Interviewer: This site on a DUF2170 family protein mixes hydrophobic side chains with acids and histidines. How does a binder cover the greasy parts without burying unpaired charges?

The target is: MENEAMSQQWTTKALYDAINATEEFPHREHLTLTLEHGTDPSISLELASYGDLHVHLAASGEQVFVSTVLCHADQVDDRAGFNDACLRLNPHNPLSNIGITTVGDEDVYTIFGELSSRSPLSNIIEEILVLAHNTIRAAHELKSFIH

The starting 74-residue minibinder is: NLKEMKKIMIKMEYKYYFLKLLYGYYPETGDEEAVKEEEKEIEEHKKKAKKAYEKFAKDGVDLSDLSKKFKDAL

Predicted structure:
């Protein structure tokens, strides 16, 4: 392979292998890491220390994407007030923010972030852990809206 | 109608994981009494979800989209 690892651009498979091999991930005994195969492979991390939070991680071209679910939109009272609260929280969330995505035909609130696919592994690990903190804090800050 | 029952189970799954976010002991929250109350809320929700799961499965609802972890918790 003439061009092995020259760009340092992550693929999802390479990222899975690197996370699986590294000792940099804190509390590894509480981490479950799964590679989801398919046309668009992805990584699922379960963080037992963060309330069994599921974090989704994938590399696609120039970007690494990280996301997790906060809640289903139908759990939310006062959607307009909730959206306003989310937007006001976002400037205080480092490295990842609250958004809406569609799963099937239903809206889901997520915490999400992106990094360059050339980011060092340590930056990707930091992104995952900060996203986990942001998600738990968002749940606590916004729980009066969510049922 | 089977479609509406499936939607109910999917929403119960989302609520389960949201409660797990609140339940997870996280030292920076500092409120151990609130954590204990939310553990009780999780157990109450699991009981309701288990009843619904069993009824809807018996009625023929396709529940294969629910996560293994959620189904195992029931």

Designer: That takes matching both shape and charge. The structures and outcomes here are computed predictions, likely but unverified. Each variant changes the binder and is compared with the template, the best design so far.

Interviewer: What do K11L and Y26K do, both in helix 1?

Designer: Predicted affinity is far lower. K11 forms a salt bridge with target D74, which leucine cannot do, while Y26 has no stable partner. The variant cannot be placed reliably, so the cause stays open.

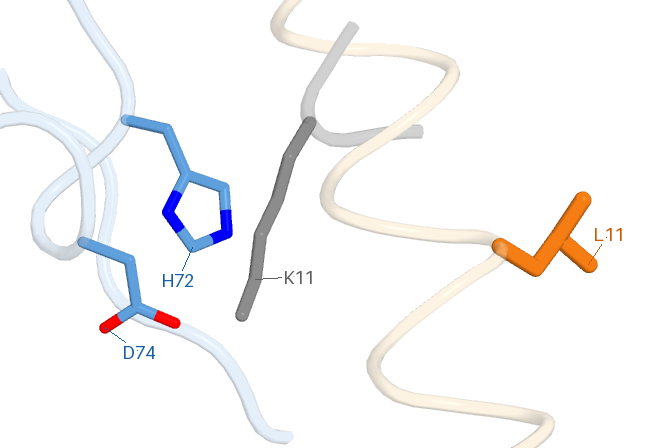
K11L overlaid on the template's pose, with the old side chain gray, the new orange, and target H72 and D74 blue. These views use one predicted model apiece and draw its polar contacts as dashes; a bond that most other predictions lack is treated as absent in the text.

Interviewer: And F18L with L22R?

Designer: The modelled interaction gets much weaker. F18 and L22 together cover target A139, H140, K143 and I146. Shrinking one and charging the other may spoil that hydrophobic cover, though the new pose is uncertain.

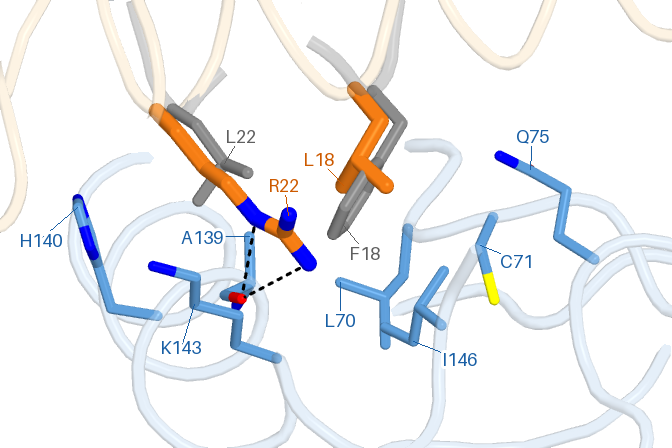
F18L and L22R with target A139, H140, K143 and I146.

Interviewer: What about K7A and L22I?

Designer: The pair is computed to be unfavorable. Alanine gives up a faint contact with target E106. Isoleucine keeps leucine's neighbors and adds a backbone hydrogen bond to target H140, so the contacts don't readily explain the loss.

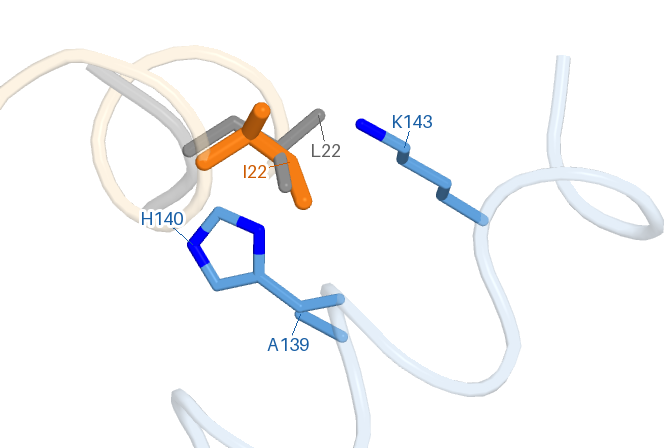
L22I beside target A139, H140 and K143.

Interviewer: K15R, plus K69R in helix 3?

Designer: That is predicted to be neutral. R15 and R69 hydrogen-bond to the target backbone at I146 and D52, respectively. Lost salt bridges, from K69 to target E46 and K11 to target D74, may offset that.

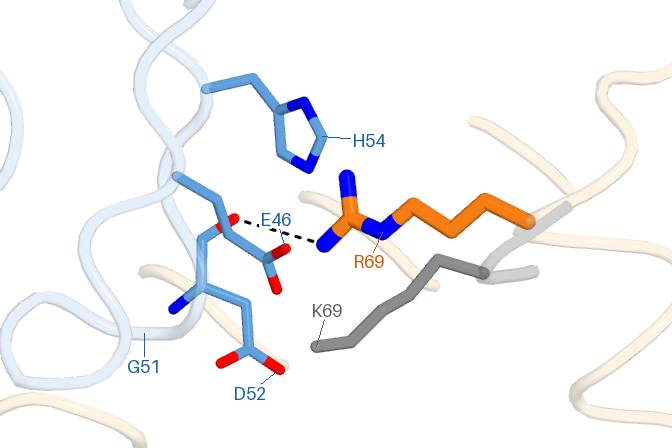
K69R near target E46, D52 and H54.

Interviewer: How do I10E and Y17N fare?

Designer: Predicted affinity is about the same. Position 10 stays off the target, and the shorter N17 loses target H54, while binder K11 gains a salt bridge to target E106.

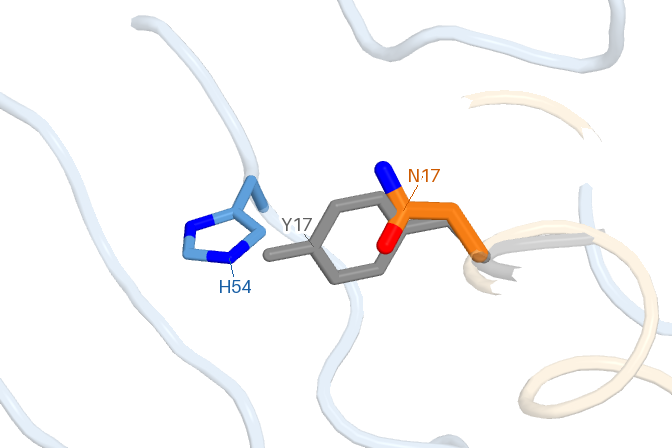
Y17N with target H54.

Interviewer: Y14N and G24A?

Designer: Predicted affinity is far higher, and this becomes the template. Y14 lies against target V69, H72 and V108; asparagine instead hydrogen-bonds to H72 and touches Q75. Where glycine only grazes target G51, alanine's methyl meets hydrophobic Y50 and I136, and it may also steady the helix. Binder Y25 and Y26 now reach target H140, although K11 loses its salt bridge. Neither change can be credited alone.

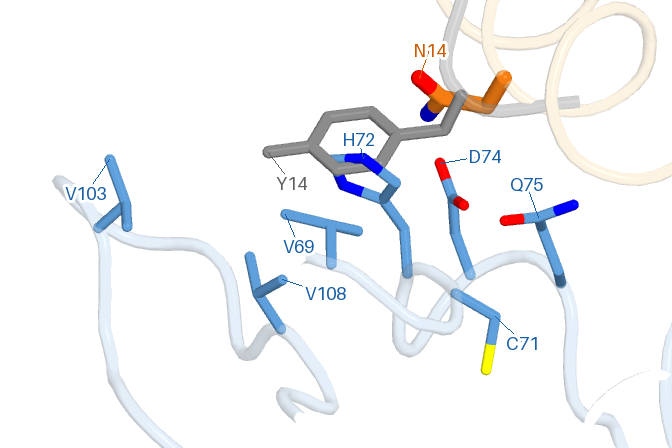
Y14N among target V69, H72, Q75 and V108.

Interviewer: On that template, Y17F and Y26Q?

Designer: They are predicted to be strongly deleterious, with no dependable pose. Y17 has no lasting contact here, but Y26 rests on target H140 and hydrogen-bonds to K143. Losing that ring may matter.

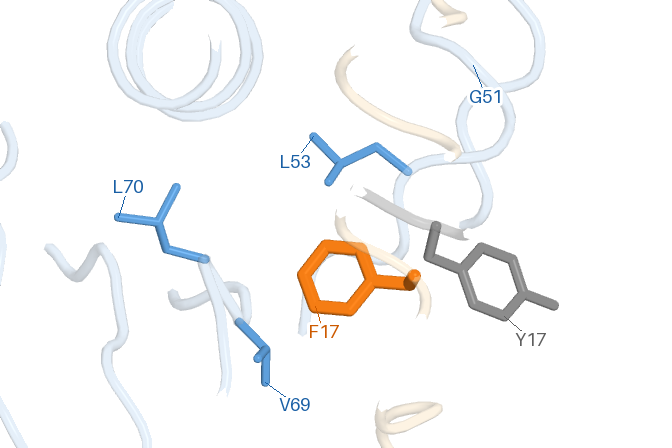
Y17F near target L53, V69 and L70.

Interviewer: K20H with L21M?

Designer: The modelled interaction gets far weaker. Histidine loses K20's salt bridge to target D52. L21 nestles among target L53, T135, I136 and A139, and the longer methionine trades L53 for L70. Either change could be responsible.

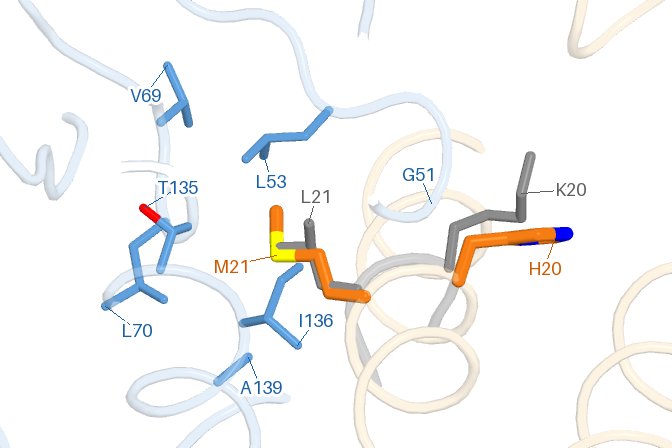
L21M and K20H with target G51, L53, L70 and I136.

Interviewer: What happens with L21V and K69E?

Designer: Predicted affinity is much lower. Valine no longer reaches target A139. K69 pairs with target E46 and D52, whereas glutamate puts a negative charge beside both acids, probably repelling them.

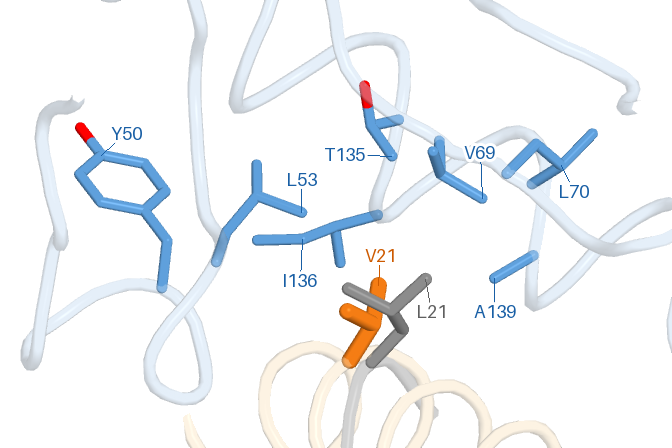
L21V among target L53, T135, I136 and A139.

Interviewer: And L21V with Y26M?

Designer: This pair is computed to be neutral. Valine again loses target A139, and methionine keeps target H140 without the hydrogen bond to K143. Valine thus looks tolerable, pointing to K69E as the previous variant's problem.

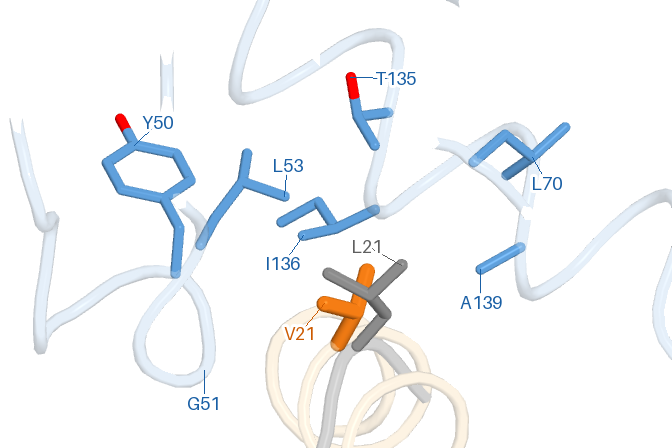
L21V with target L53, I136 and A139.

Interviewer: K15R and L22Y?

Designer: Together they are computed to be highly unfavorable. R15 again bonds to the backbone of target I146. Tyrosine loses leucine's contact with target A139, and binder E28 leaves target H133. Since K15R appears in an earlier neutral pair, the bulky ring is the likelier cause.

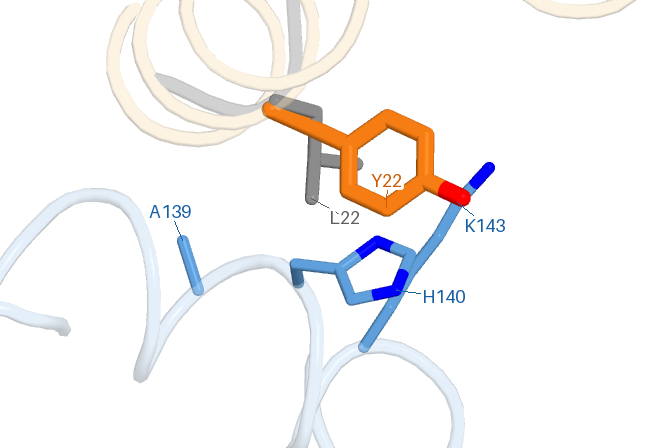
L22Y beside target A139, H140 and K143.

Interviewer: How about K20M and K69Y?

Designer: Predicted affinity hardly moves. Both lysines' salt bridges disappear, but M20 still touches target G51, and Y69 hydrogen-bonds to that residue's backbone and leans on target D52. Binder Y17 also picks up target L53 and V69, which may compensate.

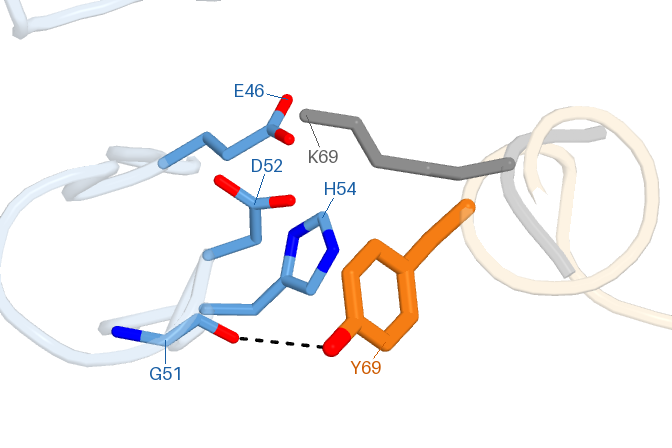
K69Y near target E46, G51 and D52.

Interviewer: L21E with Y26I?

Designer: The modelled interaction is much weaker. E21 leaves the target helix at T135, I136 and A139 and lies against L53 and L70, presumably a poor place for a charge. I26 loses hold of target H140 and K143.

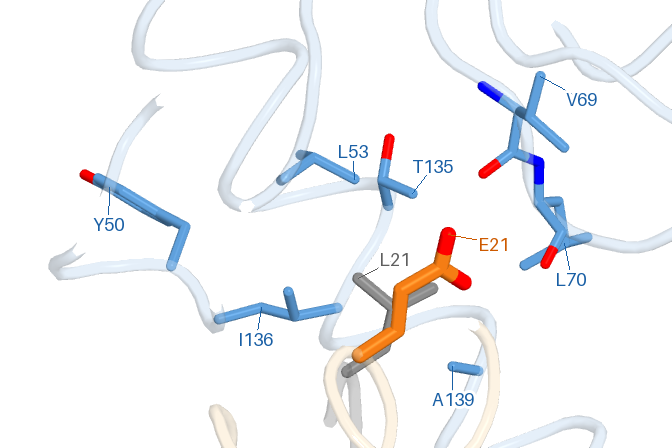
L21E among target L53, L70 and I136.

Interviewer: L21W with Y26Q?

Designer: Predicted affinity is far lower. Tryptophan sits by target G51, L53 and L70, apparently too large for leucine's place against the helix. Q26 makes no stable contact, and binder A24 loses target I136.

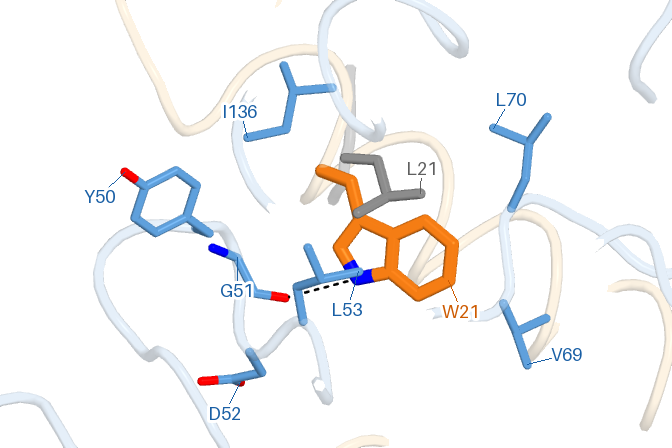
L21W near target G51, L53 and L70.

Interviewer: K11L, with E38T in helix 2?

Designer: That is predicted to be beneficial, and both changes enter the template. L11 stays against target D74 and adds H72, while binder K7 forms salt bridges with target D74 and E106. Binder N14 and Y26 lose their hydrogen bonds, and position 38 is off the interface before and after. Leucine may make room for K7, but E38T could act indirectly. K11L's earlier outcome involves a different partner and template.

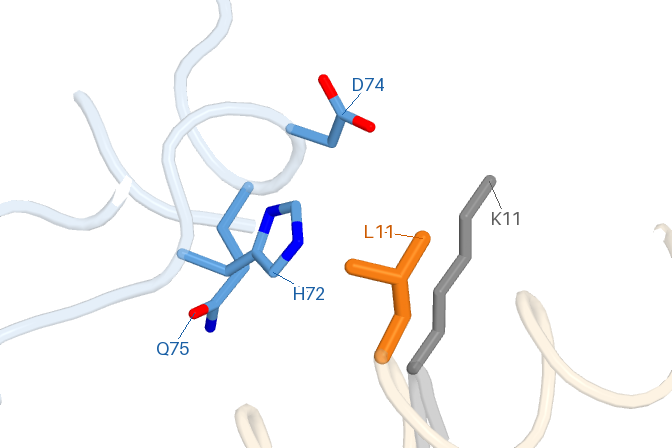
K11L beside target H72, D74 and Q75.

Interviewer: From there, Y25V and Y26P?

Designer: The modelled interaction gets far weaker. Y25 spans target I136, R137 and H140, and valine holds none of them. Proline loses H140, only brushes target H133, and probably distorts helix 1. Binder K7's salt bridges also vanish.

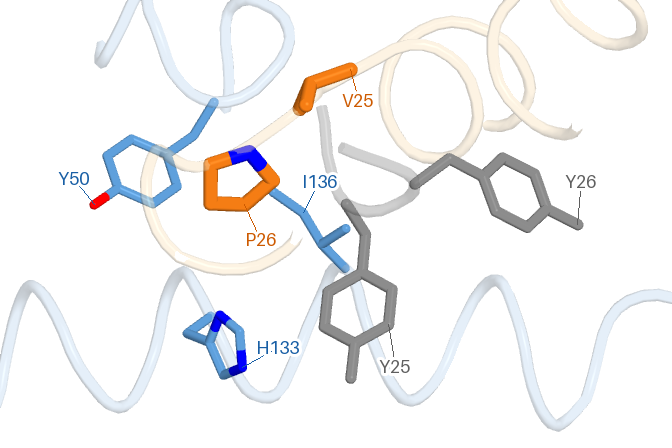
Y25V and Y26P with target Y50, H133 and I136, the old binder overlaid on the new pose.

Interviewer: K15R with L22K?

Designer: Predicted affinity is lower. R15 rests against target H147, but K22 keeps only target K143, losing A139 and H140. Binder L21 also leaves A139. That small nonpolar residue seems to suit leucine better than a charged neighbor.

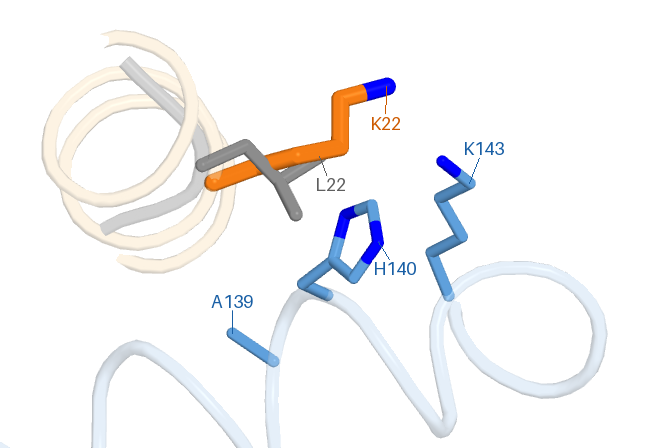
L22K beside target A139, H140 and K143.

Interviewer: And K7H with E28I?

Designer: They are predicted to be neutral. H7 replaces the salt bridges to target D74 and E106 with a hydrogen bond to D74. I28 still touches target H133 without glutamate's hydrogen bond. New bonds from binder Y26 to target H140 and K143 may balance this.

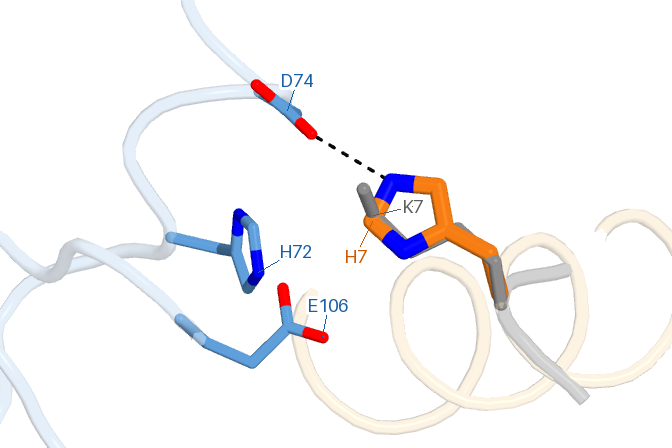
K7H near target H72, D74 and E106.

Interviewer: Which design comes out best?

Designer: The one carrying K11L, Y14N, G24A and E38T, with a confidently modelled interface and far higher predicted affinity than the start: NLKEMKKIMILMENKYYFLKLLYAYYPETGDEEAVKETEKEIEEHKKKAKKAYEKFAKDGVDLSDLSKKFKDAL

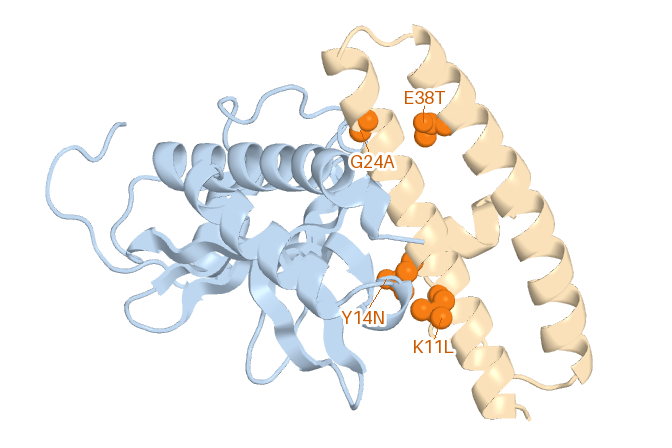
The final complex, with the target pale blue, the binder pale orange and changed side chains as orange spheres.

Interviewer: So what does this target want from a binder?

Designer: The predictions favor a hydrophobic face on helix 1, laid against the target helix around I136, A139 and H140. That means F18, a compact aliphatic residue at 21, leucine at 22, alanine at 24, and tyrosines at 25 and 26, with methionine tolerated at 26. Near target H72 they favor L11 and N14, though each arrives alongside another change.

Around that face, binder K7 meets target D74 and E106, K20 meets D52, and K69 meets E46 and D52. Some uncharged replacements do about as well when new contacts form.

Since the changes come in pairs, the warnings are inferences: avoid an acid at 69, bulk or charge at 21 and 22, and losing the ring at 25 together with a proline at 26.